Editing a minibinder against thiosulfate sulfurtransferase

The target is a thiosulfate sulfurtransferase from Pseudomonadota.

Target sequence: MTEKGSRIPDEDPQAILDRARQRAREKGKDFTGEMTPEEAYAVLEKLPNAQLVDVRTQAERDFVGYPALGTHVEWETYPGMEYNPDFPAQLQSEVGTDTSQVLVFMCRSGGRSGKAAEAMARQGYAETYNLLQGFEGDKDEQGHRGKQGGWKAAGLPWEQK

Starting binder sequence: HMTVEERYEKIYDGFYEFLRKKLGELGEKIVENEAEDLTKEDQLLFVKYFKEYRKWFDENIEQ

This is the structural model for those sequences.
């Protein structure tokens, strides 16, 4: 068994945020930054006003588990995987109206959460970050997830009811 | 006492076997495809039967 991805950065969270911002600028993203699961965990542990927002469907949380911290607001609803038009209001209800807090959005592999981060930046939230690799990571050559990055592969805390 | 990972694997494998038995070829289709590639009807069946399987699992395996 390998312990790849289990190392949590031991640095000032502002340095992590600065690095995350640079990644988004280099890629031309319309949200504040992107961070790896390990970087996100370090920020979430060290900054009291930082929150992880799981934007996956409840069905996904039930079937494959979810991070042991943060909150949940669906970006798309199941069945159909259609955009949730109540997402901005539900997010505000969960995290409040302080637009300066650090919000780290997570989905299965990084796609939906990037869209969520962009949407909330347009609503005036100043610190919107995408979790690279998501909860389960990308598919490998055989079409399977959970082996090539993501929150679970990084060994970070997760649960399943 | 199972670890979280052991429990997850047992639920995952058991549910996919349940689907294959319950739905035959349709169950195999559901198991082999990503959720977003399924029809809404098949996604509803997935959720319906996962809830049914979890109730059985919780009552019979997890006691």
């Amino acid at each position: 068994m390998t312990e790849k991805g289990s190392r949590i950065p031991d640095e000032d969270p502002q340095a992590i945020l600065d690095r995350a911002r640079q990644r988004a600028r280099e890629k031309g993203k319309d949200f504040t930054g992107e961070m790896t699961p390990e970087e996100a965990y370090a920020v979430l542990e060290k900054l009291p006003n930082a929150q992880l927002v799981d934007v996956r469907t409840q069905a996904e949380r039930d079937f494959v588990g979810y991070p042991a911290l943060g909150t949940h607001v669906e970006w798309e609803t199941y069945p159909g995987m259609e955009y949730n038009p109540d997402f901005p209001a539900q997010l505000q209800s969960e995290v409040g109206t302080d637009t300066s807090q650090v919000l780290v959005f997570m989905c299965r592999s990084g796609g939906r959460s990037g869209k969520a981060a962009e949407a909330m930046a347009r609503q005036g939230y100043a610190e919107t970050y995408n979790l690279l690799q998501g909860f389960e990571g990308d598919k490998d050559e055989q079409g399977h997830r959970g082996k090539q990055g993501g929150w679970k592969a990084a060994g970070l805390p997760w649960e399943q009811k | 006492h199972m670890t979280v990972e052991e429990r997850y694997e047992k639920i995952y494998d058991g549910f996919y076997e349940f689907l294959r038995k319950k739905l035959g070829e349709l169950g195999e289709k559901i198991v082999e495809n990503e959720a977003e590639d399924l029809t809404k009807e098949d996604q509803l069946l997935f959720v319906k039967y996962f809830k049914e399987y979890r109730k059985w699992f919780d009552e019979n395996i997890e006691q």

Every structure and outcome described here is a computed prediction, not an experimental measurement.

The first candidate is R7Y+R54W. The binder's Arg7, in helix 1, hydrogen-bonds to the backbone of the target's Gln160 and Lys161, and its Arg54, in helix 3, to that of Lys161. The pair is predicted to destabilize the complex greatly, and the starting design remains the running best. No reliable pose emerges, so there are no new contacts to read. Aromatic rings probably cannot match arginine's flexible reach to backbone oxygens.

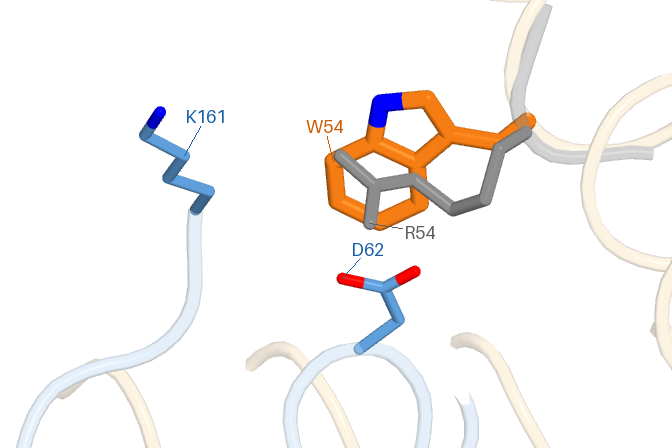
R54W on the earlier design's pose near the target's Asp62 and Lys161, with the old side chain gray, the new one orange and target residues blue. Throughout, dashed lines are the polar contacts of just the one model drawn; the discussion ignores those that don't recur across predictions.

R7K+K40E changes the same Arg7 along with Lys40, which rests on the target's Gly80 from helix 3. If tested, it should come out far behind the running best, and the model cannot place it with confidence. Lysine keeps the charge at position 7 but loses arginine's forked hydrogen-bonding group, while Glu40 reverses a charge near the target's Glu82. Either could be responsible.

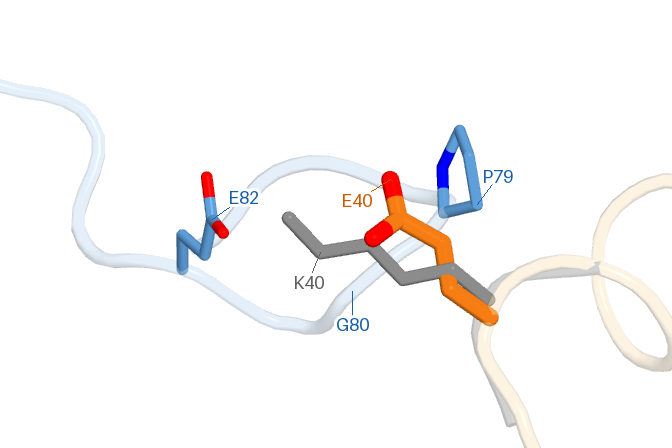
K40E on the earlier design's pose, with the target's Pro79, Gly80 and Glu82.

In Y12V+Q43M, the outgoing Tyr12 of helix 1 lies against the target's Phe63. Gln43, in helix 3, touches the target's Tyr78 and Pro79 and hydrogen-bonds to the Gly80 backbone. Relative to the running best, predicted binding deteriorates sharply, and the pose is uncertain. Valine may be too short to reach Phe63, and methionine cannot donate the amide's hydrogen bond.

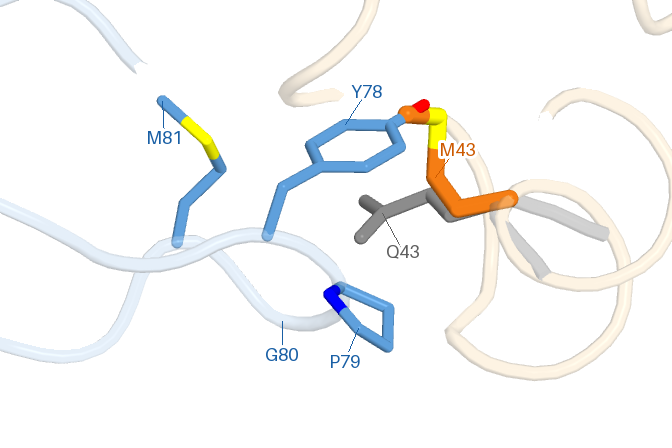
Q43M on the earlier design's pose, beside target residues Tyr78 to Met81.

L44R+F46W alters helix 3, where Leu44 meets the target's Pro79 and Phe46 meets its Phe63. The result is expected to be a much looser binder than the running best, with no dependable pose. A charge against proline and a larger ring in an occupied space could each disturb these nonpolar contacts.

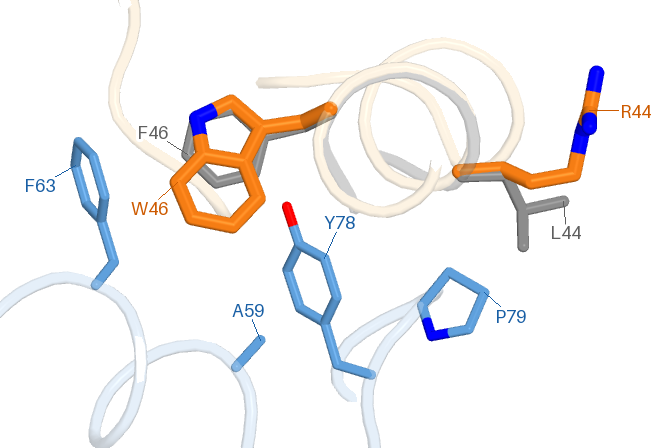
F46W and L44R on the earlier design's pose, with the target's Ala59, Phe63, Tyr78 and Pro79.

E34D+D42E exchanges acidic residues. Glu34, in a binder loop, forms salt bridges with the target's Arg108, Lys139 and Arg145, while Asp42 in helix 3 has no lasting target contact. Predicted affinity improves, and this candidate becomes the running best. Asp34 keeps the bridges to the arginines and lies against Arg108 but lets go of Lys139, and Glu42 still makes no lasting contact. The binder's Glu5 now reaches Trp158 and its Ala35 reaches Met81, while its Tyr16 leaves Phe63. The shorter acid may let the loop settle differently, but the contacts do not clearly explain the gain.

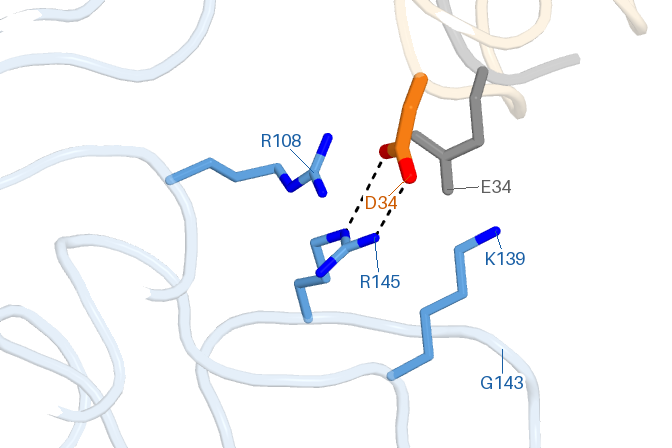
E34D with the target's Arg108, Lys139, Gly143 and Arg145.

D34Y+F50Y replaces that salt-bridging Asp34 together with Phe50, which sits against the target's Asp62 and Phe63 from helix 3. This variant's predicted binding far outperforms the running best, and it is carried forward. Tyr34 lies against the target's Glu60, Phe63, Val64 and Arg108, hydrogen-bonds to Arg108 and Glu136, and uses its own backbone to bond with Tyr78. Tyr50 keeps the old packing and adds a hydrogen bond to the Asp62 backbone.

Nearby, the binder's Val31 gains Phe63, its Glu36 adds a bridge to Arg145, and its Ala35 moves from Tyr78 and Met81 to Glu60. Tyrosine plausibly suits position 34 because it can cover nonpolar surface while still serving polar partners, although this candidate cannot divide the credit between the edits.

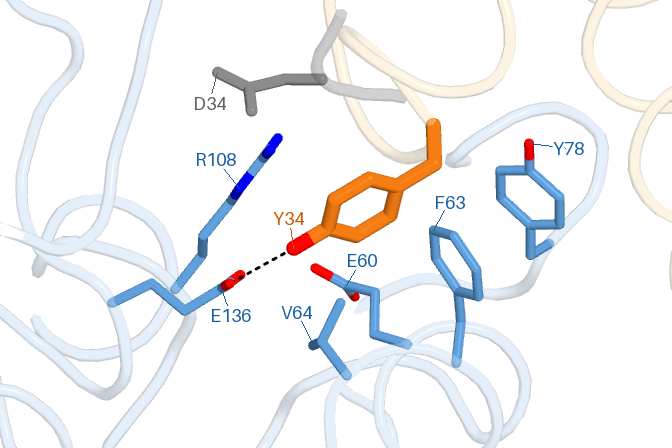
D34Y, with the old binder laid onto the new pose, among the target's Glu60, Phe63, Val64, Tyr78, Arg108 and Glu136.

K40E+R54V changes Lys40, now touching both Pro79 and Gly80 of the target, and Arg54, still bonded to the Lys161 backbone. The edits are predicted to destabilize the complex severely, leaving no credible pose. Valine cannot make that hydrogen bond, and Glu40 may again be repelled by the target's Glu82.

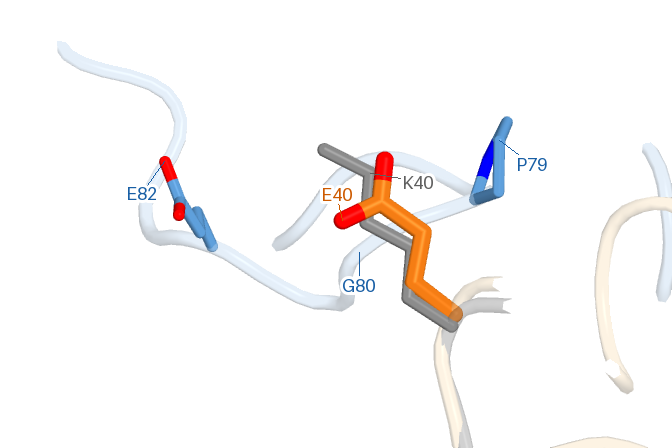
K40E beside the target's Pro79, Gly80 and Glu82.

V31D+K40T pairs a different replacement for Lys40 with one for Val31, the helix 2 residue that touches the target's Phe63. If tested, it should land far behind the running best. Its placement is unresolved. Aspartate would be costly to bury against a phenyl ring, and threonine, like glutamate, lacks lysine's length and positive charge.

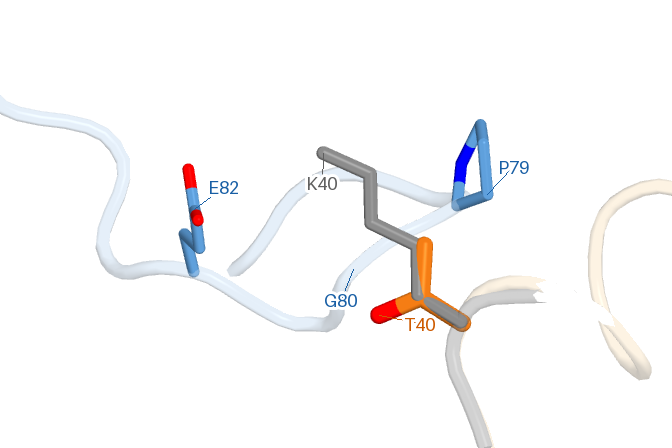
K40T on the earlier design's pose, near the target's Pro79, Gly80 and Glu82.

F15R+Q43D replaces Phe15, a helix 1 contact with the target's Phe63, and Gln43, which lies along Tyr78 and Pro79 and bonds to Gly80. Predicted binding deteriorates greatly relative to the running best, and no trustworthy pose is found. Arginine probably fits poorly among the nonpolar groups around Phe63. Aspartate, like methionine earlier, has no side-chain donor to offer the Gly80 backbone.

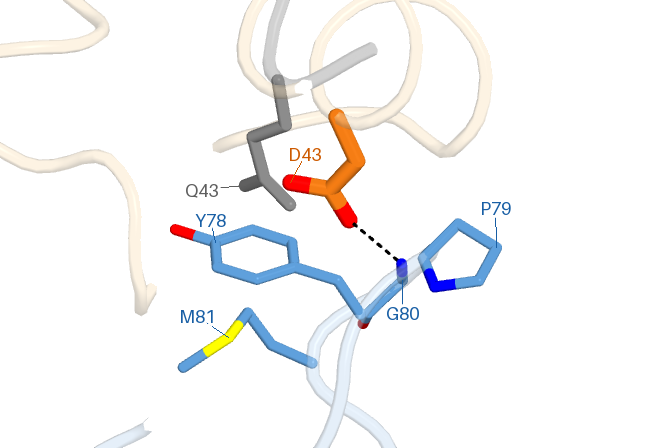
Q43D with the target's Tyr78, Pro79, Gly80 and Met81.

E36Q+R54L neutralizes the loop's Glu36, which bridges to the target's Arg108 and Arg145, and replaces Arg54 at Lys161. The resulting binder is predicted to be much looser than the running best. Gln36 only grazes Met81, Arg108 and Arg112, and Leu54 holds no stable contact. The binder's Arg7 and Ile11 also lose their hold on Gln160, including Arg7's hydrogen bond. Polar anchors thus disappear from separate parts of the interface, and either loss could account for the drop.

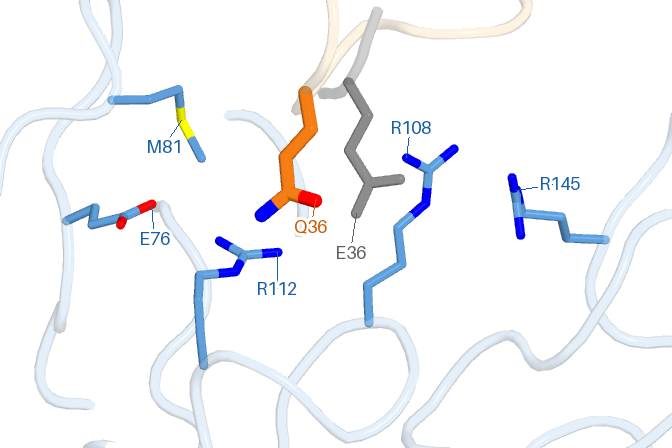
E36Q among the target's Glu76, Met81, Arg108, Arg112 and Arg145.

V4L+E5L edits the start of helix 1, where Val4 touches the target's Trp158, Glu159 and Gln160, and Glu5 touches Trp158. Predicted affinity is essentially unchanged, so the running best stays. Leu4 keeps only Trp158, and Leu5 meets the target's Lys147. The binder's Glu9 gains His144 and a salt bridge to Lys147, and its Tyr12 also reaches His144. Meanwhile Arg7 and Ile11 stop packing against Gln160, and Tyr34 leaves Val64. The gains and losses appear to cancel.

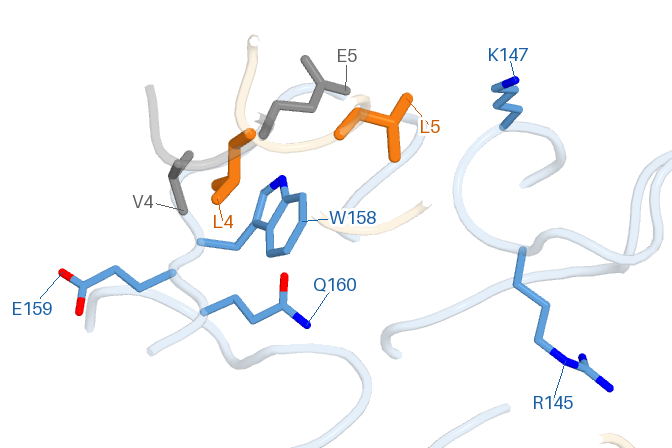
V4L and E5L with the target's Arg145, Lys147, Trp158, Glu159 and Gln160.

R7L+F46Y changes Arg7, which bonds to the target's Gln160 backbone and lies along Gln160 and Lys161, and Phe46, which touches Phe63 and Tyr78. The variant's computed binding underperforms the running best by a wide margin, without a convincing pose. Leucine gives up the hydrogen bond, and the space at position 46 may have no room for a hydroxyl, much as it may have had none for tryptophan.

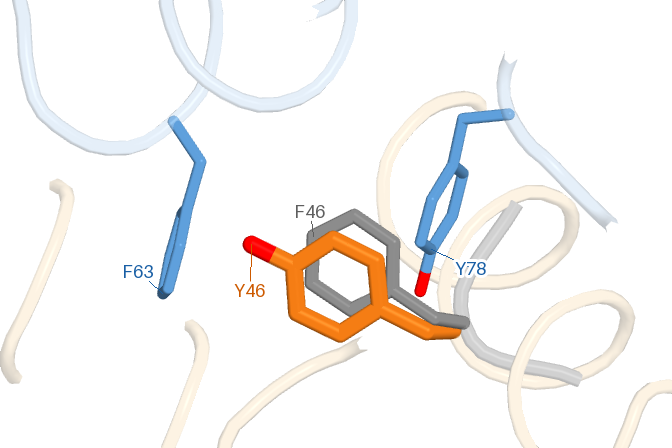
F46Y on the earlier design's pose, with the target's Phe63 and Tyr78.

E32R+Y50F reverses the charge of Glu32 in helix 2, which only brushes the target's Arg108, and removes the hydroxyl by which Tyr50 bonds to the Asp62 backbone. The pair is predicted to leave the complex about as stable as before, and is not kept. Phe50 still covers Asp62 and Phe63, Arg32 bonds to the target's Gln142 backbone, and Tyr34 stops packing against Arg108. The ring at position 50 seems more important than its hydroxyl. That points toward Tyr34 as the main source of the earlier large gain, though Arg32 could be masking a loss here.

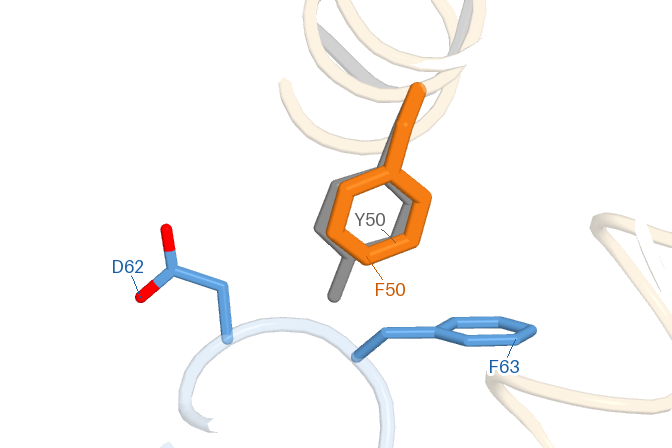
Y50F against the target's Asp62 and Phe63.

Y34F+R54L removes the hydroxyl of Tyr34, whose side chain bonds to the target's Arg108 and Glu136, and again replaces Arg54 at Lys161. If tested, it should finish far behind the running best. Phe34 keeps Glu60, Phe63 and the backbone bond to Tyr78, and packs against Ala59 and Tyr78, but loses Val64, Arg108 and Glu136. The binder's Ala35 regains Met81. Leu54 finds no lasting partner, and Val4 and Arg7 release Gln160. Arg7 loses its hydrogen bond in both R54L candidates, suggesting that Arg54 helps hold the target's tail in place. The cost of losing the hydroxyl cannot be separated from that effect.

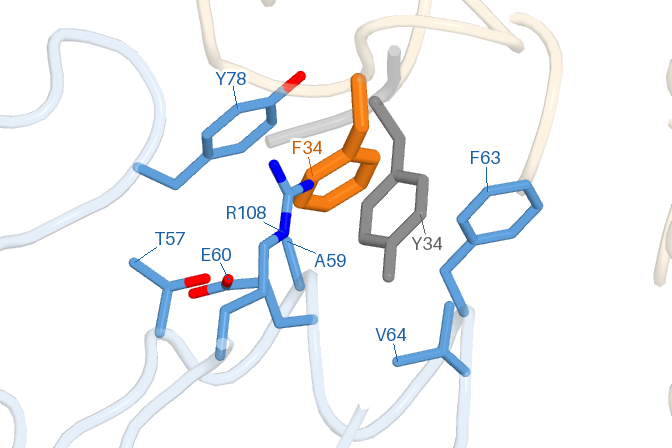
Y34F among the target's Thr57, Ala59, Glu60, Phe63, Val64, Tyr78 and Arg108.

Y8K+A35V replaces Tyr8 of helix 1, which touches the target's Val64, Trp158 and Gln160, and the loop's Ala35, which touches Glu60. Relative to the running best, modelled binding deteriorates steeply, and the docking is uncertain. Lysine lacks the broad ring that spans those target residues, and a branched valine may crowd the loop beside Tyr34.

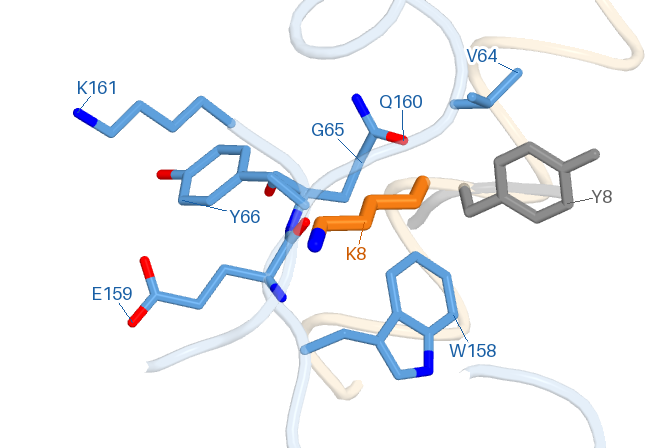
Y8K on the earlier design's pose, with target residues Val64 to Tyr66 and Trp158 to Lys161.

V4L+E36D enlarges Val4, which meets the target's Trp158 through Gln160, and shortens Glu36, the partner of Arg108 and Arg145. This binder is expected to be about as tight as the running best, which stays in place. Leu4 touches Trp158 and Glu159, and Asp36 bridges only to Arg108. As in the other V4L candidate, the binder's Glu9 gains Lys147 and its Tyr12 gains His144, while Arg7 and Ile11 lose packing against Gln160. Tyr34 also loses packing against Arg108. A shorter acid seems adequate at position 36, perhaps because it keeps the charge.

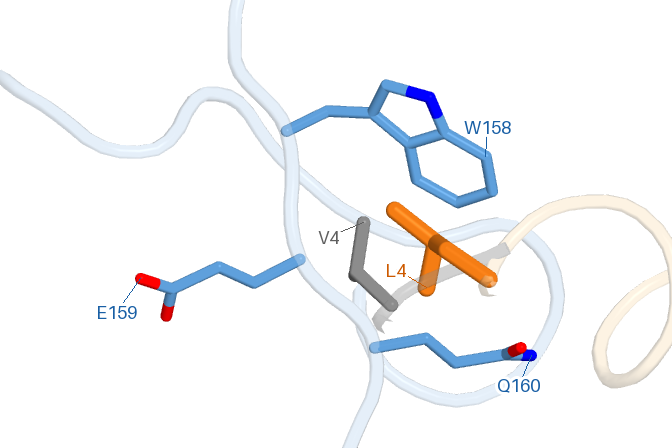
V4L beside the target's Trp158, Glu159 and Gln160.

F15I+V47W changes Phe15, against the target's Phe63, and Val47 in helix 3, against its Tyr78. Predicted affinity is reduced, plainly though not drastically, and the edits are dropped. Ile15 still touches Phe63, Trp47 spreads over Ala59, Asp62 and Tyr78, and the backbone of the binder's Gln43 gains a bond to Tyr78. However, Val4, Arg7 and Ile11 all lose packing against Gln160. The bulky tryptophan or the smaller isoleucine may shift the binder, so that added local contact comes at a cost elsewhere.

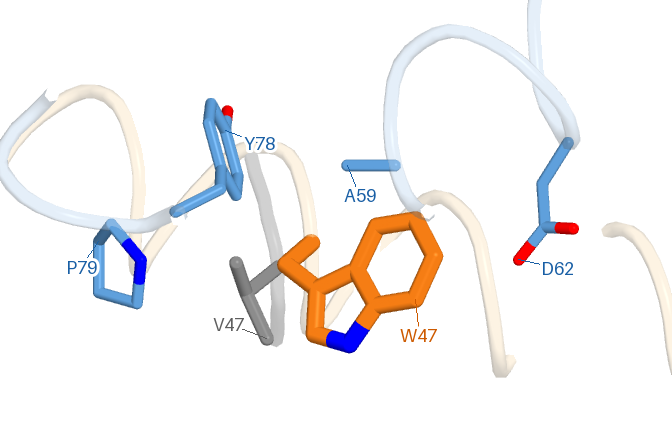
V47W with the target's Ala59, Asp62, Tyr78 and Pro79.

The best design overall comes from D34Y+F50Y and differs from the start by E34Y+D42E+F50Y. It is predicted to bind far better than the starting design, with a confidently modelled interface.

Final binder sequence: HMTVEERYEKIYDGFYEFLRKKLGELGEKIVENYAEDLTKEEQLLFVKYYKEYRKWFDENIEQ

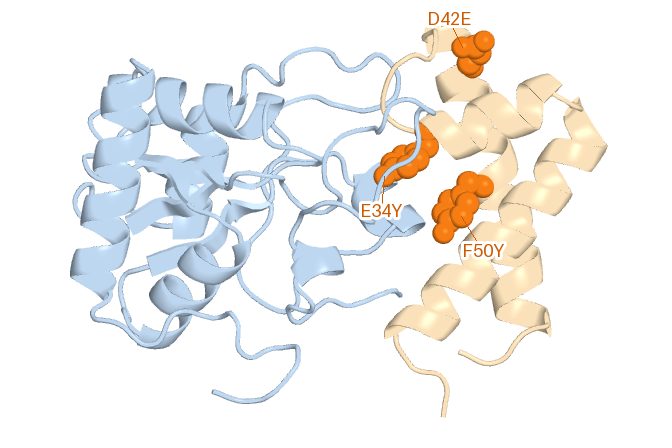
The whole final complex, with the target pale blue, the binder pale orange and side chains that differ from the start as orange spheres.

The predictions favor a binder that surrounds the target's Phe63 with nonpolar and aromatic side chains, here Tyr12, Phe15, Val31, Tyr34, Phe46 and either tyrosine or phenylalanine at 50. Tyrosine at 34 looks especially useful because it joins that packing to hydrogen bonds with the target's Arg108 and Glu136. Beside it, the models favor a small residue at 35 and an acid at 36 facing Arg108.

Along the target's Tyr78 to Gly80 loop, they favor keeping the binder's Lys40, hydrogen-bonding Gln43, and modestly sized Leu44 and Val47. At the target's tail, they favor Tyr8 against Trp158 and arginines at 7 and 54 reaching the backbone of Gln160 and Lys161. Binder positions 4, 5 and 32 appear more forgiving. Because every edit comes with a partner, the cautions are inferences: avoid replacing those arginines, putting new charges against Phe63 or Pro79, making position 40 or 43 acidic, or adding bulk at 46 and 47.